Q: How does a nanobody hold a patch of helix and loop where greasy valines and a phenylalanine lie among charged side chains? The site is on a bacterial DUF86 domain-containing protein.

Target sequence: MRLETRKLLEDMRQACALVHGFTAGKTLADYQADALLRSGVERQFEIIGKALGRLLRTDPQTAAQISQYRRIISFRNVLIHGYDVVEDEVVWDVVQRDLPVLHREVEAFLALP

Starting nanobody: QVQLVETGGGLVQAGGSLRLSCATSGFDFYFSPLGWYRQAPGKERELVASISLGGRTKYADSVKGRFTISRDNAKNTISLEMNSLKPDDTAVYYCNIKTFDDGVEENWGQGTQVTVSS

In silico complex, binder last:
């Protein structure tokens, strides 16, 4: 595994773990009521998307094996450029449905030599 | 590349119905806000209906109760069901999406003509 690829995967793993920790035991209503929580989650998705975008440019074969990589990059782009169309329930759905898949896939890659 | 192709326009008598469809490709459909606009001759393009990422709909007052926007994430299509059509609905109808890959970009179809005869 390339050194830069490992670094990008490690950055994604840490961001996934932080989002999981931030949201553990919380509901959509908790998320909607807590601007600090929303800001923290969005920041971590910005890191994830930037890291994944760089991985796509530098190691496209590895990036292509992340099952939802296009969706994740697109989501990050919406957070950055489309703030007026971002709905809390859409972010929450990504956290609940898509983030665990990404986290598991990144862990699997980092377990390889 | 983003592609938007409208179909379903045509000539219909007042009180009739049409269903417009917009086939899309070349972007992540799930994270794109979607809308239908129309432009009558000599008038400004106006929003007819929009549907958010989370599925919330908005309609121009002139079409509320008569038009229904929908999105099909499995087929990457946007539809506009138009009932109880009036001559004032005569316009070119455009589907519209926003993408965010290189900043905010609006993307438009070529349009489909809807003509409502009295």
């Amino acid at each position: 595994m390339r050194l830069e690829t490992r670094k990008l995967l490690e950055d994604m793993r840490q961001a996934c773990a932080l989002v999981h920790g931030f949201t553990a035991g919380k509901t959509l209503a908790d998320y909607q009521a807590d601007a600090l929580l929303r800001s923290g989650v969005e920041r971590q998705f910005e890191i994830i998307g930037k890291a994944l975008g760089r991985l796509l440019r530098t190691d496209p074969q590895t990036a292509a094996q992340i099952s939802q990589y296009r969706r994740i990059i697109s989501f990050r782009n919406v957070l950055i450029h489309g703030y007026d169309v971002v709905e809390d329930e859409v972010v929450w759905d990504v956290v609940q449905r898509d983030l665990p898949v990404l986290h598991r896939e990144v862990e699997a890659f980092l377990a390889l030599p | 590349q983003v592609q938007l192709v409208e179909t379903g326009g045509g000539l219909v008598q007042a009180g009739g119905s049409l269903r417009l469809s917009c086939a899309t490709s070349g972007f992540d459909f799930y994270f794109s806000p979607l809308g239908w606009y129309r432009q009558a001759p000599g008038k400004e393009r106006e929003l007819v209906a929009s549907i958010s990422l989370g599925g919330r709909t908005k309609y121009a007052d002139s079409v509320k109760g008569r038009f229904t926007i929908s999105r099909d994430n499995a087929k990457n299509t946007i539809s506009l069901e138009m009932n109880s059509l009036k001559p004032d609905d005569t316009a070119v109808y455009y589907c519209n999406i926003k993408t965010f890959d290189d900043g905010v970009e609006e993307n438009w179809g070529q349009g489909t003509q809807v003509t409502v005869s009295s």

A: It has to cover the nonpolar surface while giving nearby charges polar partners. All structures and effects on binding here come from a model, with no laboratory measurement behind them. Numbering runs sequentially along each chain, without an antibody scheme.

Q: The binder's Leu34, in CDR1, has no steady contact with the target. Does L34G leave binding intact?

A: Yes, and it improves predicted binding, so this candidate becomes the current lead. Gly34 makes no lasting contact either, leaving the gain unexplained, though glycine may let the loop settle differently.

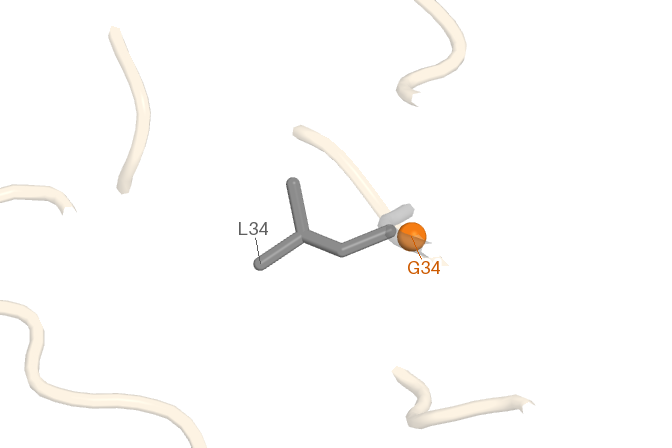
L34G, with no target residue near enough to draw; close-ups show old side chains in gray, new ones in orange and target residues in blue. Dashes in these pictures mark polar contacts in a single prediction; some don't hold up in repeat predictions, and the text doesn't count them.

Q: Phe100 in CDR3 rests against the target's Asn77, Val78, His81, Gly82 and Val85. Where does F100W land relative to the current lead?

A: Below it, in the predictions. Trp100 covers the same residues and adds a backbone hydrogen bond to Asn77, while the binder's Asp28 and Pro33 lose touch with target Ser74 and Val85. The larger ring may shift the binder, but the contacts give no clear cause.

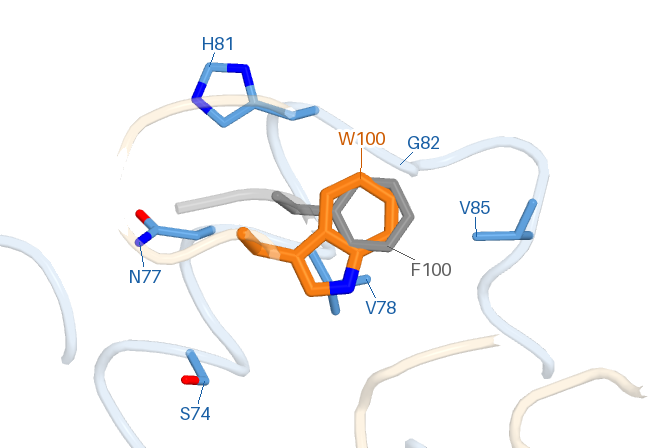
F100W beside target Ser74, Asn77, Val78, His81, Gly82 and Val85.

Q: Phe31 in CDR1 lies against target Arg71, Ser74, Phe75, Val78, Val90 and Val94, and the backbone of Leu53 in CDR2 hydrogen-bonds to target Glu87. Does F31L+L53M cost us anything?

A: No, it gains predicted binding, and both mutations carry forward. Leu31 keeps only Arg71, Ser74 and Phe75, while Met53 retains the backbone bond and reaches Val78, Val86 and Val90. The binder's Tyr30 also picks up Val90, and its Asp101 bonds to Ser74. Flexible methionine plausibly takes over valine surface that the ring vacates, though neither mutation can be credited alone.

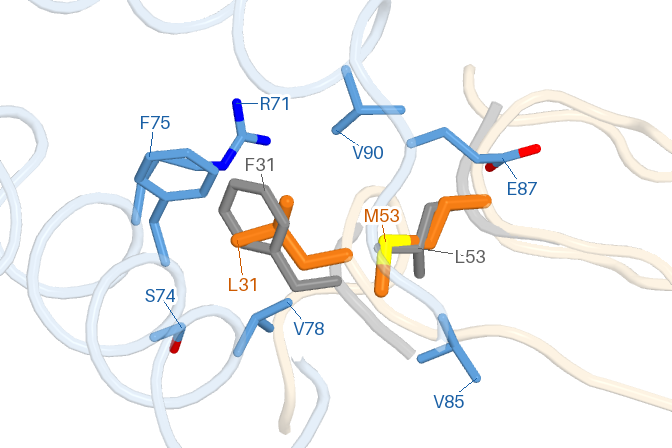
F31L+L53M among target Arg71, Ser74, Phe75, Val78, Val85, Glu87 and Val90.

Q: In this new background, Phe100 still covers target Asn77, Val78, His81, Gly82 and Val85. Does F100W leave binding intact here?

A: Yes, predicted binding is essentially untouched, and the current lead keeps phenylalanine. Trp100 adds target Ser74 and the backbone bond to Asn77, and the binder's Asp28 and Leu31 gain contacts, but its Met53 loses Val86 and the bond to Glu87. These may cancel out; the extra bulk helps in neither background.

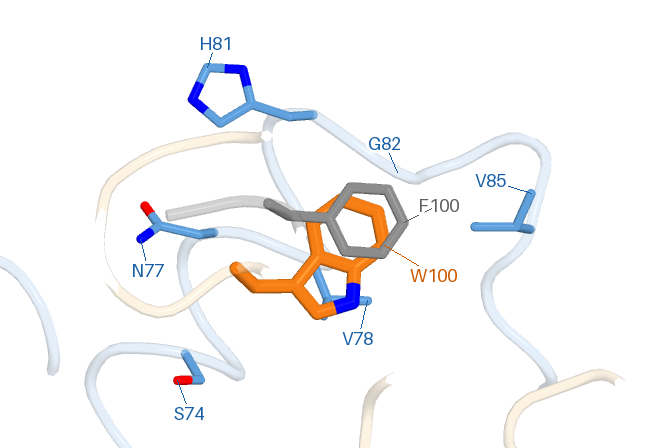
F100W in the updated background, with target Ser74, Asn77, Val78, His81, Gly82 and Val85.

Q: Tyr30 in CDR1 leans on target Arg71 and Val90 and hydrogen-bonds to Asp93. Where does Y30T land?

A: Below the current lead in predicted binding. Thr30 only hydrogen-bonds to Arg71, which the binder's Leu31 no longer touches. Threonine keeps a hydroxyl but probably lacks the reach to cover Val90 and meet Asp93.

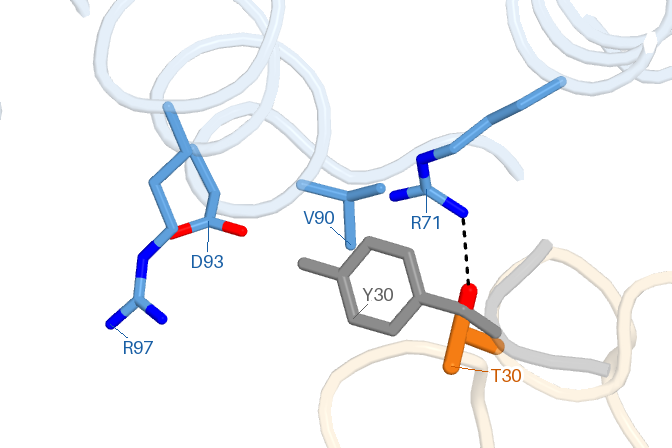
Y30T with target Arg71, Val90, Asp93 and Arg97.

Q: Pro33 in CDR1 just grazes target Val85, and Gly54 in CDR2 bonds to target Glu87 through its backbone. Is there a cost to P33A+G54R?

A: Yes, the model expects weaker binding. Ala33 has no steady contact, while Arg54 keeps the backbone bond and lies against Glu87 and Glu89 without forming a salt bridge. Despite gains elsewhere, the binder's Met53 loses Val86 and its Phe100 loses His81. Either arginine's bulk or the loss of proline's stiffness could be responsible.

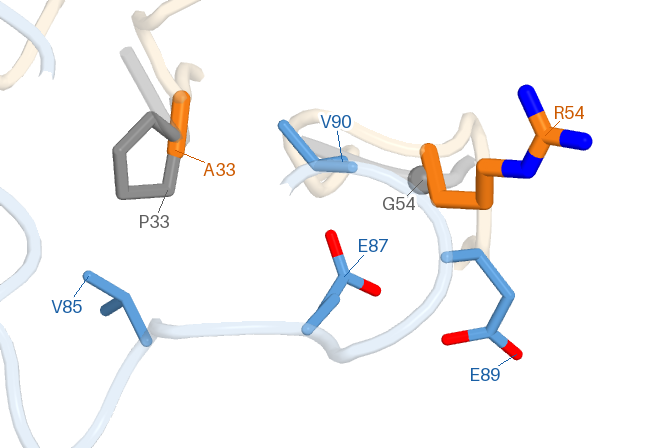
P33A+G54R near target Val85, Glu87, Glu89 and Val90.

Q: Val104 in CDR3 sits against target His81. Does binding survive V104S?

A: Yes, it is predicted to be about the same, and the current lead stands. Ser104 only brushes His81, which suggests that this contact contributes little.

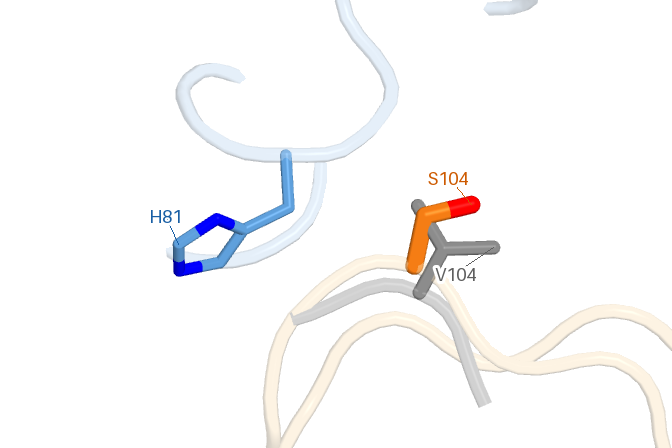
V104S beside target His81.

Q: Met53 covers target Val78, Val86 and Val90 and bonds to Glu87, while Arg56 in CDR2 forms salt bridges with Glu87 and Glu89. How does M53L+R56K compare with the current lead?

A: It falls far below in the predictions. Leu53 touches only Val85, Lys56 bridges only to Glu89, and the binder's Asp28, Tyr30 and Asp101 each give up a contact. Branched leucine may fail to reach the surface that Leu31 leaves open, but the two mutations' effects cannot be separated.

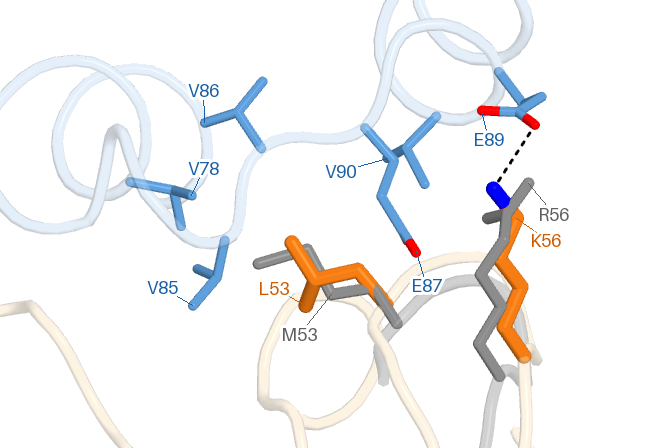
M53L+R56K with target Val78, Val85, Val86, Glu87, Glu89 and Val90.

Q: Gly54 has its backbone bond to target Glu87, and Arg56 pairs with Glu87 and Glu89. Does G54P+R56V cost us binding?

A: Yes, the predicted loss is large, and the model cannot place the binder reliably. Proline restricts the backbone and has no amide hydrogen to donate, while valine cannot pair with a carboxylate. Either could undo the hold on the glutamates.

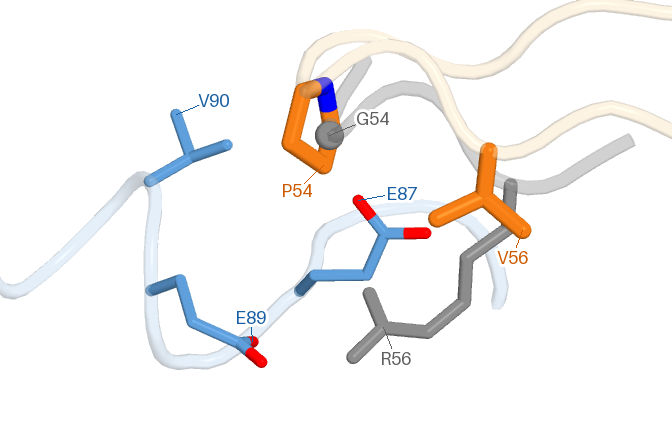
G54P+R56V near target Glu87, Glu89 and Val90.

Q: Does F100L, replacing the binder's ring against target Asn77, Val78, His81, Gly82 and Val85, leave binding intact?

A: No, it severely impairs predicted binding, and no trustworthy arrangement emerges. Since tryptophan keeps these contacts, the patch seems to need a broad aromatic face, which leucine lacks despite being hydrophobic.

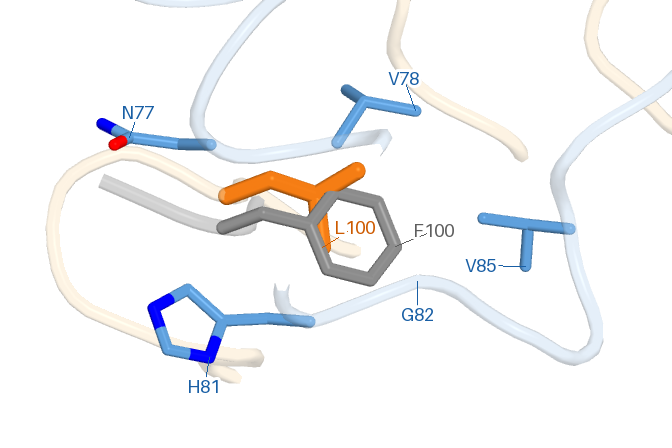
F100L with target Asn77, Val78, His81, Gly82 and Val85.

Q: Ser52 in CDR2 hydrogen-bonds to target Glu87. Where does S52G land?

A: Below the current lead, by the model's estimate. Gly52 hardly meets Glu87, and the binder's Met53 trades Val86 for contact with that glutamate. The hydroxyl probably both satisfies the carboxylate and helps position the loop.

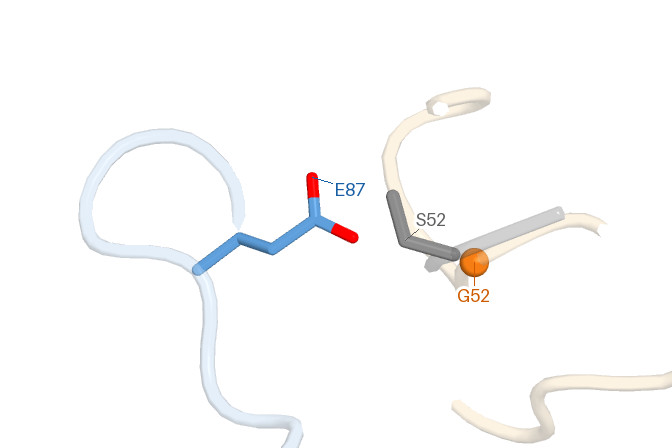
S52G beside target Glu87.

Q: Gly54 bonds to target Glu87, and Asp101 in CDR3 hydrogen-bonds to target Ser74 and Asn77. Do we lose anything with G54W+D101N?

A: Yes, predicted binding drops sharply, with no dependable model of the complex. Tryptophan may crowd the target around Glu87, and asparagine's neutral amide may accept hydrogen bonds less well than aspartate. Their shares of the loss are unknown.

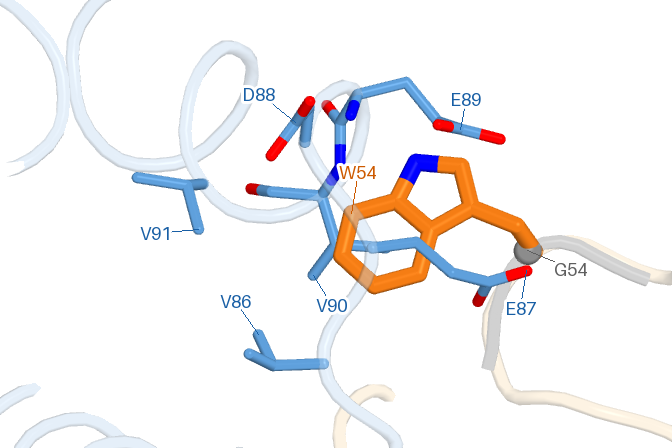
G54W, with the variant laid onto the earlier design's pose, near target Val86, Glu87, Asp88, Glu89, Val90 and Val91.

Q: Does R56H, at the binder's salt bridges to target Glu87 and Glu89, preserve binding?

A: Yes, the prediction is essentially unchanged, and arginine stays. His56 makes just a hydrogen bond to Glu89, so a polar partner seems sufficient here. That hints, without proving it, that Leu53 is the larger problem in M53L+R56K.

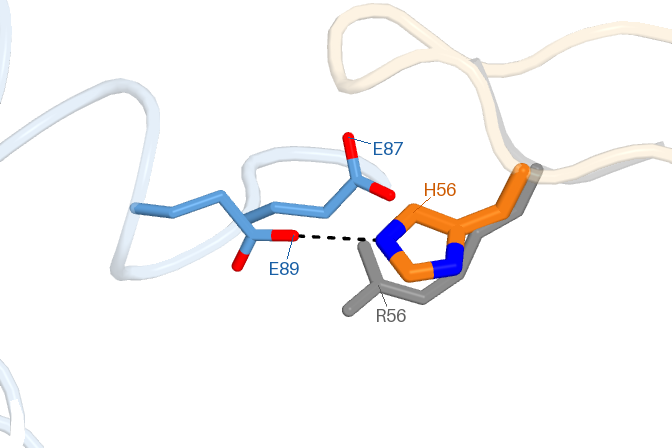
R56H with target Glu87 and Glu89.

Q: Met53 lies on target Val78, Val86 and Val90, with its backbone bonded to Glu87. Where does M53K stand against the current lead?

A: Far below it in predicted binding, and the binder's placement becomes uncertain. Lysine is similarly long and flexible, but it would probably bury a charge among the valines, a penalty that nearby acids apparently cannot offset.

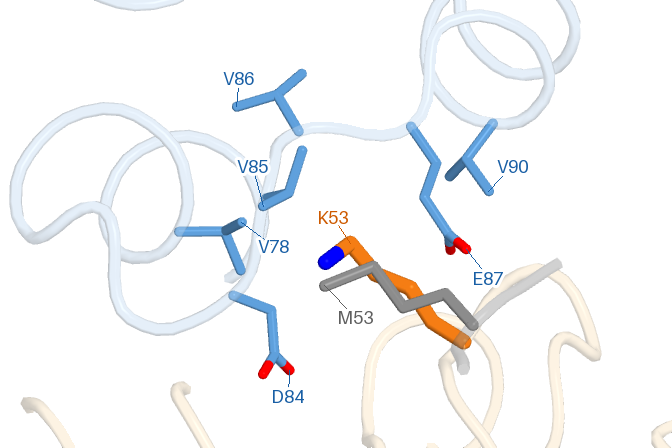
M53K among target Val78, Asp84, Val85, Val86, Glu87 and Val90.

Q: Leu31 contacts target Arg71, Ser74 and Phe75. Does L31S carry a cost?

A: Yes, some predicted binding is lost. Ser31 keeps only Ser74. The binder's Asp28 and Tyr30 gain contacts, but its Met53 and Val104 lose Val86 and His81. Serine is likely too small and polar to cover Phe75 and the aliphatic stem of Arg71.

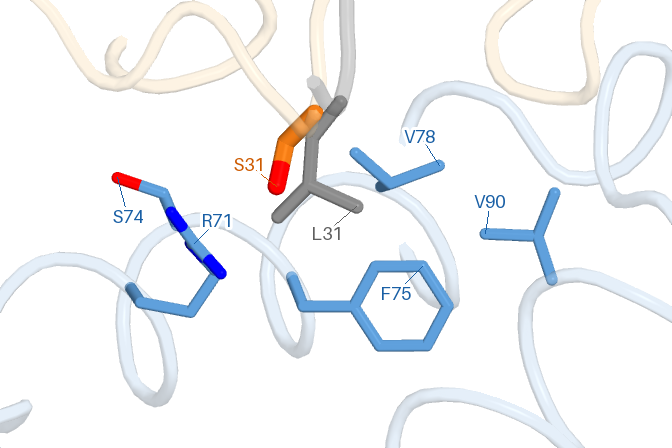
L31S with target Arg71, Ser74, Phe75, Val78 and Val90.

Q: Gly54 meets target Glu87 through a backbone hydrogen bond. Does G54A leave binding intact?

A: Yes, and predicted binding improves, making this the current lead. Ala54 keeps the bond and also nestles against Glu87. A methyl group may add contact and steady the loop without crowding it. Candidates with arginine, proline or tryptophan here fare worse, though each carries a second mutation.

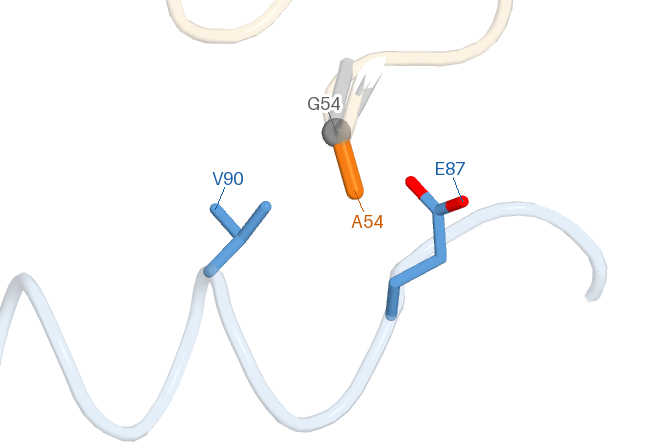
G54A beside target Glu87 and Val90.

Q: Which design comes out best overall?

A: The one carrying F31L+L34G+L53M+G54A. Its predicted binding is far better than the starting nanobody's, and its interface is modelled with confidence.

Final sequence: QVQLVETGGGLVQAGGSLRLSCATSGFDFYLSPGGWYRQAPGKERELVASISMAGRTKYADSVKGRFTISRDNAKNTISLEMNSLKPDDTAVYYCNIKTFDDGVEENWGQGTQVTVSS

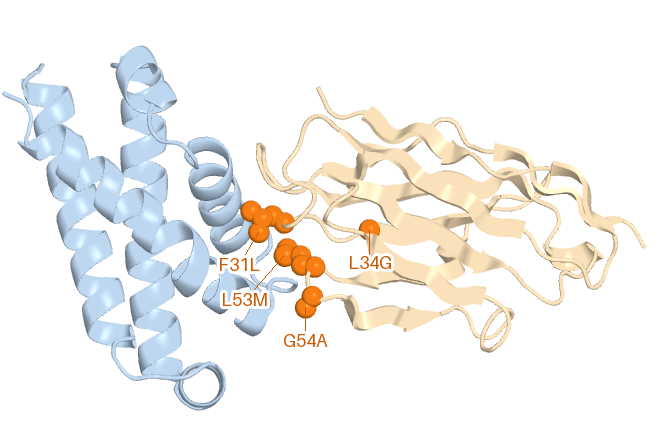
The final complex, with the target in pale blue, the binder in pale orange and side chains that differ from the start as orange spheres.

Q: What does this target want from a binder?

A: The predictions favor nonpolar cover edged with hydrogen bonds. That means phenylalanine at binder position 100 over target Val78, His81, Gly82 and Val85, and methionine at 53 across Val78, Val86 and Val90, paired with leucine at 31 against Phe75. Tyrosine at 30 spans target Arg71, Val90 and Asp93.

On the polar side, they favor serine at 52 and the backbone of 53 and 54 engaging target Glu87, with alanine at 54 and arginine or histidine at 56. Binder Asp101 bonds to target Ser74 and Asn77, and binder Asp28 pairs with Arg71, though neither is tested alone. Glycine is preferred to leucine at 34, and 104 tolerates serine.

They disfavor lysine at 53, losing the ring at 100 or 30, small polar serine at 31 and removing the hydroxyl at 52. Bulky residues or proline at 54 also look risky, on the weaker evidence of paired mutations.